# Exploring a minibinder's interface with a TetR domain

The target is the tetracycline repressor TetR C-terminal domain-containing protein from Actinomycetes.

Target sequence: MARPASITVMREASLSASSRYCVVSSTVVPSATSARTGSVESMEVVLTAIKPMGLSDVELISVIVMIDNFVVGAARTEVFQQEALRTTGMTDAEFWQAQLPMLERAMNSGRYPTMAGLEENAFDQDFDHFGFGLRRILDGLADLVEERARG

Starting minibinder: MASSFSSGDVVVRLVYVAFYRFEFRFARSLRNGDDDERRAFRSMRKRFRESIKEYLEDFDDDELDEFRDFLKEFDDDDDDDDDVFSDLESLLD

Every structure and binding outcome described here is computed rather than measured.

## 1. D36S/A40G/D78F

Q: How does the starting binder, our first reference, respond to D36S/A40G/D78F?

A: This mutant is predicted to strengthen binding and becomes the reference. In helix 3, F78 replaces an unengaged aspartate and meets target V45 and T48. In helix 2, S36 and G40 only graze the target, and the salt bridge to target R86 disappears. The added hydrophobic contact may outweigh these losses, though no mutation is tested alone.

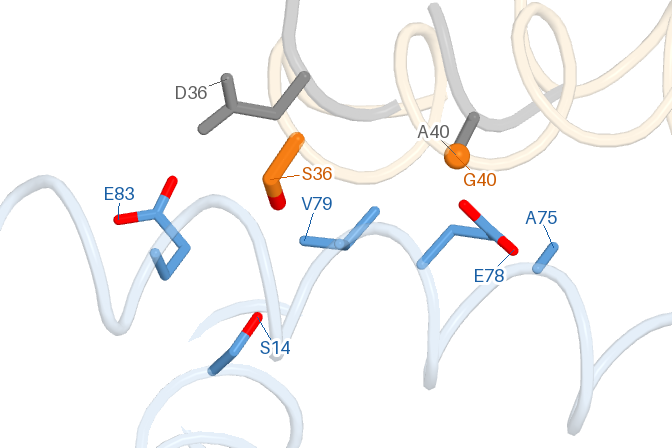
D36S and A40G near target E78, V79 and E83, with the old binder overlaid on the new pose, old side chains gray, new ones orange and target residues blue. Each close-up shows one of several predicted models, with close polar atoms joined by dashes; only those that persist from model to model count as bonds in the text.

## 2. V17K/G40E/D58Y

Q: What follows from V17K/G40E/D58Y?

A: Affinity is expected to fall sharply, and no reliable bound arrangement emerges. In the reference, helix 1's V17 nestles against target V46 and I67, G40 lies near target E78, and D58 pairs with target R135. Burying a lysine, bringing acids together and removing a salt bridge are all plausible causes.

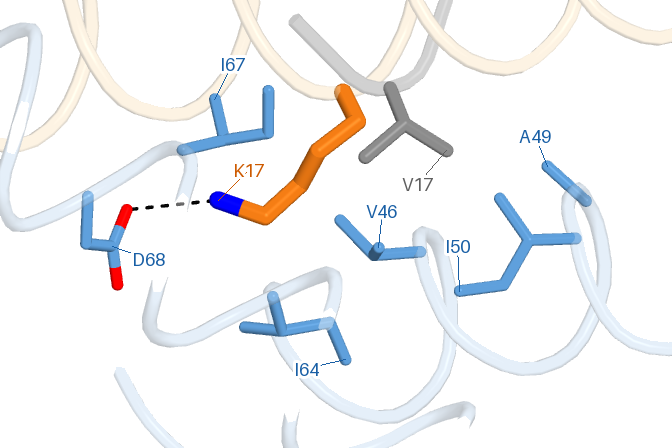
V17K among target V46, I50 and I67.

## 3. F5I/L14F/S51Y

Q: What does F5I/L14F/S51Y do?

A: It is predicted to be damaging. In the opening loop, I5 keeps target M53 but loses P52. F14 reaches target I50, V63 and V145 while leaving A142, and Y51 retains the hydrogen bond to target D128. Binder I52 and E54 lose contacts, so the larger rings may disturb helix 2's seating.

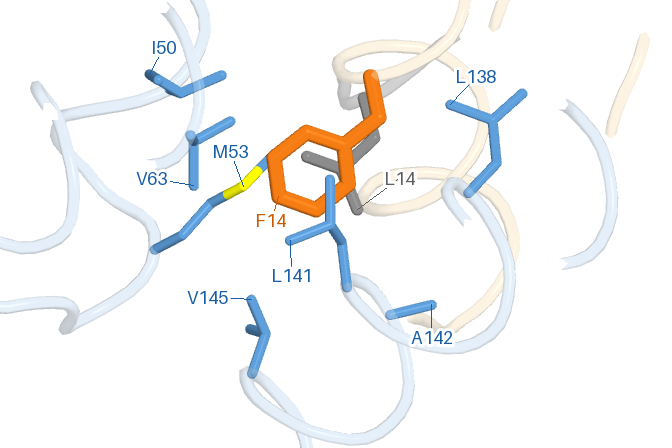
L14F beside target I50, M53, V63 and L141.

## 4. F5L/Y20R/R47Y

Q: How does F5L/Y20R/R47Y fare?

A: It is predicted to be tolerated, without displacing the reference. L5 preserves the hydrophobic contacts with target P52 and M53. Helix 1's R20 keeps target V46 but gives up S42 and V45, while helix 2's Y47 adds a hydrogen bond to target D128. Loss and gain may cancel.

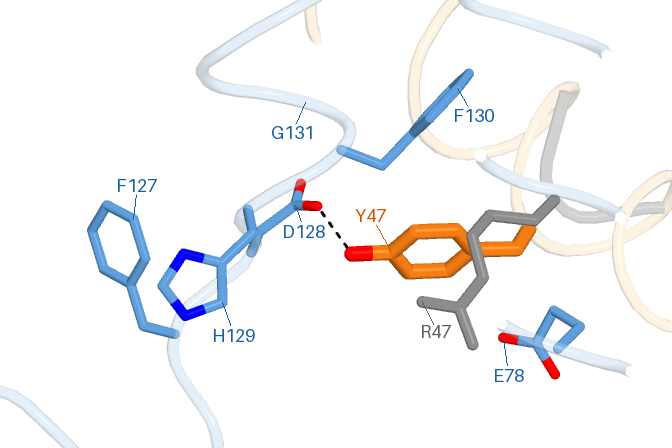
R47Y near target D128 and F130.

## 5. R31S/N32Y/G40F

Q: What happens with R31S/N32Y/G40F?

A: Binding is predicted to weaken. Binder positions 31 and 32 make no lasting target contact before or after. F40 rests against target V79, but binder R39 loses its salt bridge to target E83, and binder M44 leaves target E78. A ring replacing glycine may crowd the facing helices.

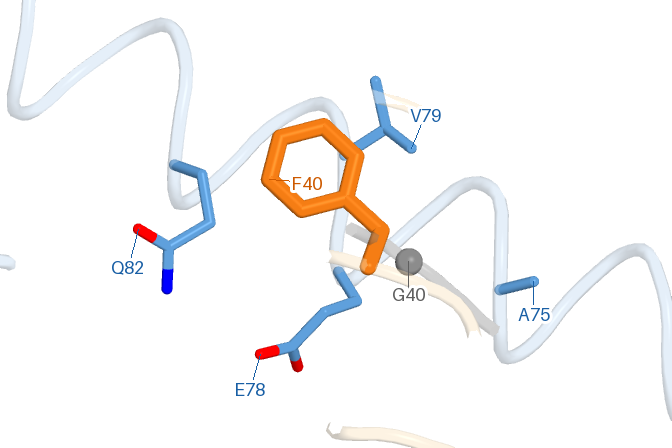
G40F beside target A75, E78 and V79.

## 6. Y16S/F22M/S36Q

Q: Where does Y16S/F22M/S36Q lead?

A: It is expected to reduce affinity. In helix 1, Y16 covers target V45 and A49, whereas the small, polar S16 holds neither. M22 maintains contact with target V71, and Q36 hydrogen-bonds to target E83. Losing the aromatic cover is a likely cost.

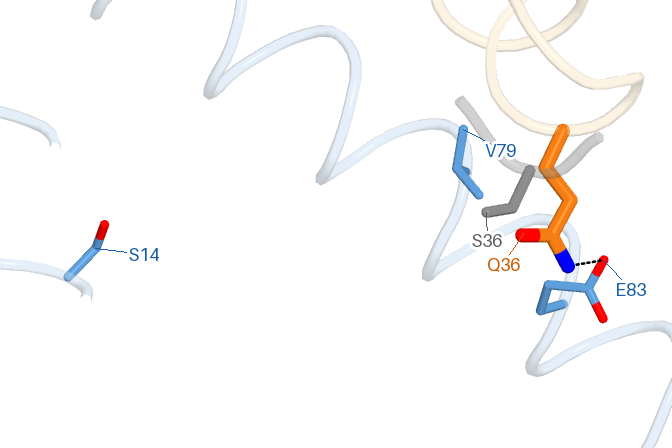
S36Q near target V79 and E83.

## 7. R13E/L14A/R25S

Q: How does helix 1 take R13E/L14A/R25S?

A: The combination is predicted to be damaging. E13 lacks arginine's hydrogen bond to the backbone of target A49. A14 retains target L141 but loses M53 and A142, and S25 forfeits the salt bridge to target D68. Binder F5 also disengages. These shorter side chains probably leave both polar and hydrophobic partners unsatisfied.

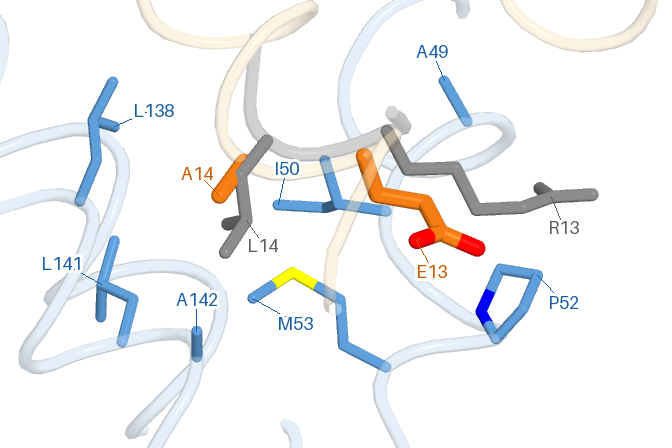
R13E and L14A near target A49, M53 and L141.

## 8. R28H/S36E

Q: What is the effect of R28H/S36E?

A: Predicted affinity is essentially unchanged, so the reference stays. In helix 1, H28 sheds only marginal contacts. E36 forms a salt bridge with target R86 but also approaches target E83, so attraction and repulsion may offset each other.

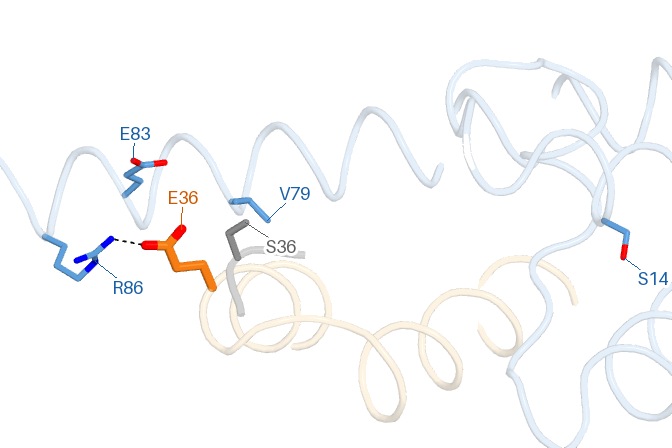
S36E near target V79, E83 and R86.

## 9. F24L/N32Y/R47M

Q: What comes of F24L/N32Y/R47M?

A: The mutant is predicted to be tolerated but is not kept. Helix 1's F24 lies across target G38, S39 and S42, while the smaller L24 just brushes S42. Y32 stays unengaged, and M47 moves from target F130 to E78. The ring at 24 seems dispensable here, although new contacts from binder S36 and E37 may compensate.

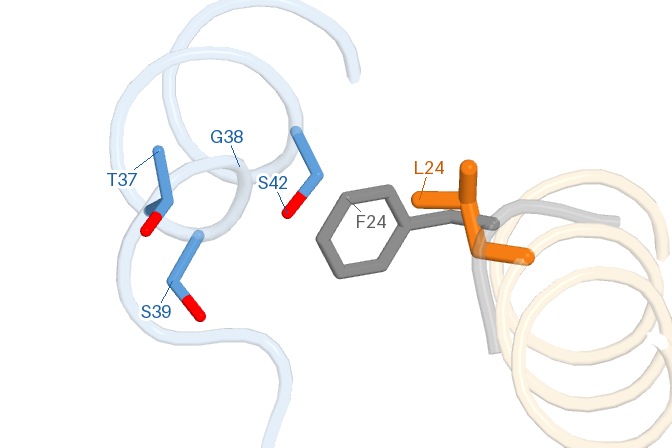
F24L beside target G38, S39 and S42.

## 10. G40Y/D58L

Q: How does helix 2 respond to G40Y/D58L?

A: Weaker binding is predicted. Y40 leans on target A75 and V79, while binder S43 loses its hydrogen bond to target E78. L58 still touches target R135 but cannot pair with its charge. Crowding, the missing salt bridge or both could be responsible.

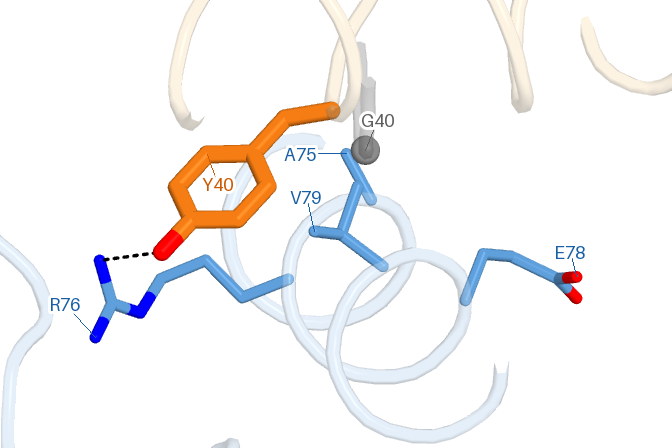
G40Y near target A75, E78 and V79.

## 11. R21K/R39E

Q: What does R21K/R39E bring?

A: It is expected to enhance affinity and becomes the reference. Helix 1's K21 keeps the hydrogen bond to target S42 and touches D68, though without arginine's salt bridge. E39 trades a bridge to target E83 for contact with Q82. Nearby, binder S36 hydrogen-bonds to target R86, and binder E37 and F41 meet target V79, suggesting that helix 2 settles more snugly.

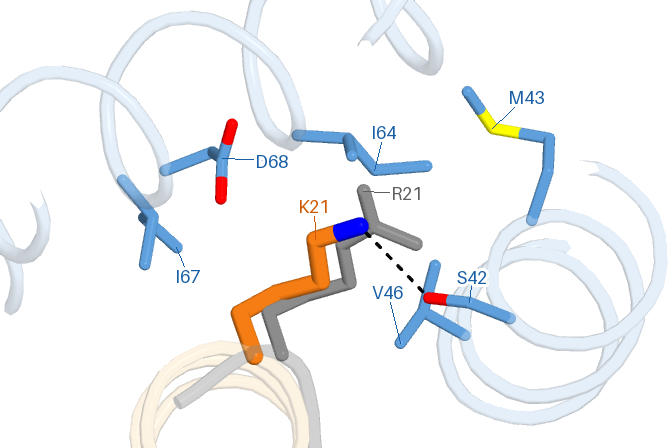
R21K among target S42, V46, I64 and D68.

## 12. V11K/F41W/R47K

Q: And V11K/F41W/R47K?

A: These mutations are predicted to be advantageous and are carried forward. Helix 1's K11 contacts target A142 more firmly than valine does. The broader W41 ring spans target V71 and A75 instead of A75 and V79. K47 turns a glancing encounter with target E78 into a salt bridge. Each could contribute.

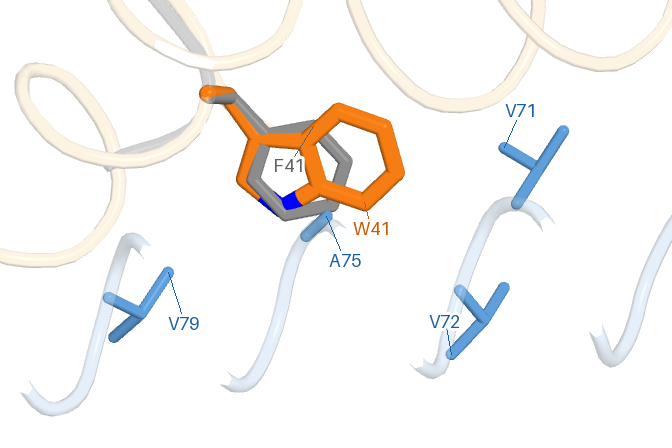
F41W near target V71, A75 and V79, with the old binder overlaid on the new pose.

## 13. K21H/G40Y/S51L

Q: What results from K21H/G40Y/S51L?

A: The mutant is predicted to be severely damaging. H21 loses target D68, Y40 presses against target V79, and L51 swaps the hydrogen bond to target D128 for contact with A74. The binder shifts, and its K11 and L14 leave target A142. Added bulk and lost polar contacts may together unseat it.

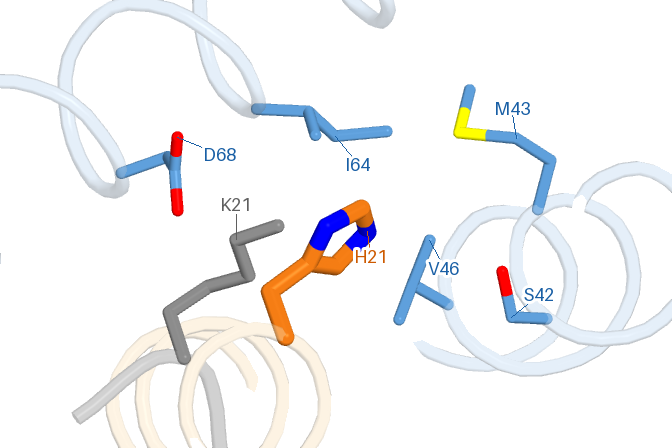
K21H beside target V46, I64 and D68.

## 14. K21R/F74M

Q: How does K21R/F74M compare?

A: No real change in affinity is expected, and the reference stands. R21 restores the salt bridge to target D68, while helix 3's M74 covers target V45, T48 and A49 just as phenylalanine does. Apparently either basic residue suits position 21, and 74 needs no ring.

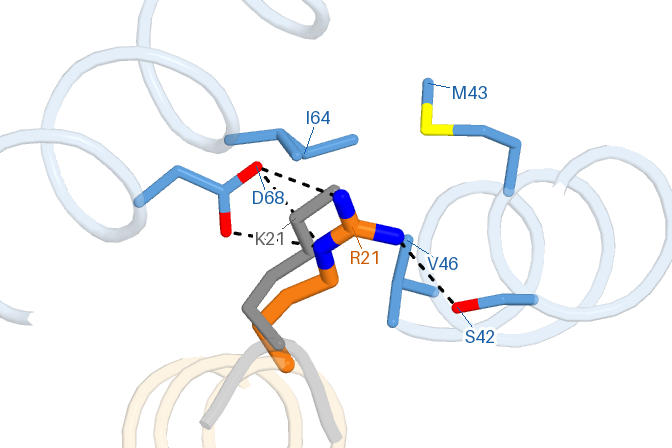
K21R near target S42, V46 and D68.

## 15. S36K/K47H/D76T

Q: What changes with S36K/K47H/D76T?

A: The trio is predicted to be tolerated but is not adopted. K36 keeps target E83 and loses Q82. H47 exchanges the salt bridge to target E78 for a hydrogen bond to D128, and helix 3's T76 skims target V45. The binder repositions and its E39 pairs with target R86, perhaps balancing the losses.

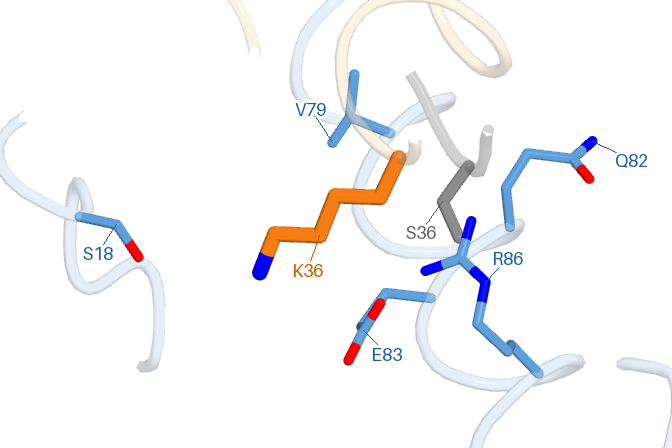
S36K near target Q82, E83 and R86.

## 16. R25H/E39Q

Q: What is the outcome of R25H/E39Q?

A: Predicted binding holds steady, leaving the reference in place. H25 hydrogen-bonds to target D68, and binder K21 takes over the salt bridge, which may cushion the change. Q39 contacts target Q82 as glutamate does, so its charge appears optional.

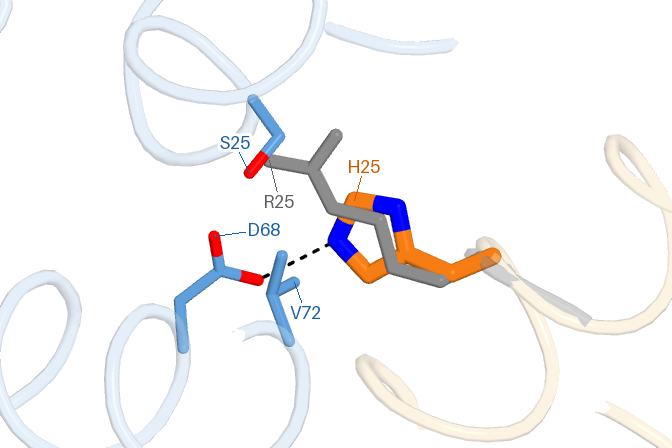
R25H beside target D68 and V72.

## 17. F5L/F22I/R49L/F74M

Q: How does F5L/F22I/R49L/F74M turn out?

A: It is predicted to strengthen binding and becomes the reference. L5, I22 and M74 keep the hydrophobic partners of the phenylalanines they replace, and helix 2's position 49 remains unengaged, so these contacts do not explain the gain. The binder shifts, however: its S3 hydrogen-bonds to the backbone of target M53, and its L14 reaches target L138. Slimmer side chains may permit this fit.

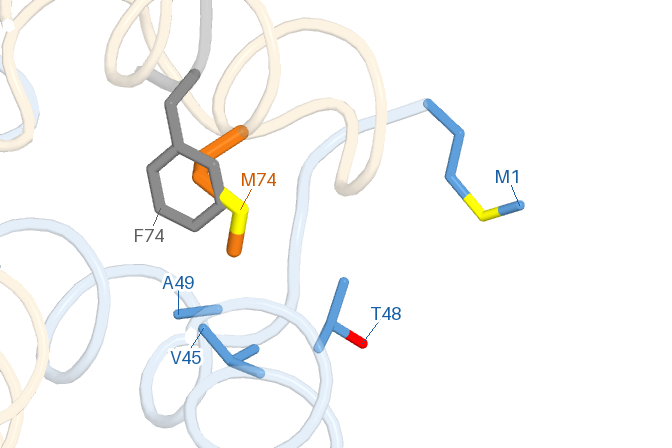
F74M against target V45, T48 and A49.

## What the predictions favor

Mutant 17 is the best design, with binding predicted to be far stronger than at the start and a confidently modelled interface. It accumulates the mutations of mutants 1, 11, 12 and 17.

Final sequence: MASSLSSGDVKVRLVYVAFYKIEFRFARSLRNGDDSEREGWRSMRKKFLESIKEYLEDFDDDELDEFRDFLKEMDDDFDDDDDVFSDLESLLD

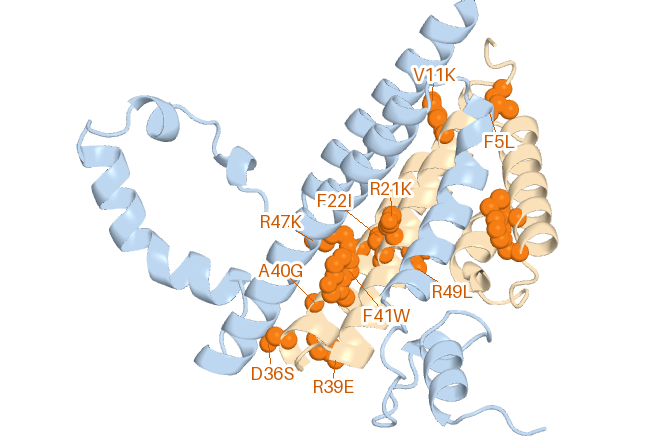
The final complex, with the target pale blue, the binder pale orange and side chains that differ from the start as orange spheres.

Because mutations come in groups, preferences at single positions are inferences. The predictions favor a broad hydrophobic face: binder L5 and L14 around target M53, V17 against target V46 and I67, and Y16, M74 and F78 over the patch formed by target V45, T48 and A49. Binder I22 and W41 cover target V71, V72 and A75, while the unvaried M44, F48, I52 and Y55 line target F130, L134 and L138.

Around this face, they favor matched polar partners: binder R13 for the target A49 backbone, basic residues at 21 and 25 for target D68 (histidine is tolerated at 25), S51 for target D128, and D58 for target R135. Binder positions 36, 39 and 47 accept varied chemistry.

Keep binder position 40 small, since every mutant with glutamate or a ring there is predicted to bind more weakly. The predictions also argue against a charge at 17, drastic shortening at 14 or 16, and bulk at 51.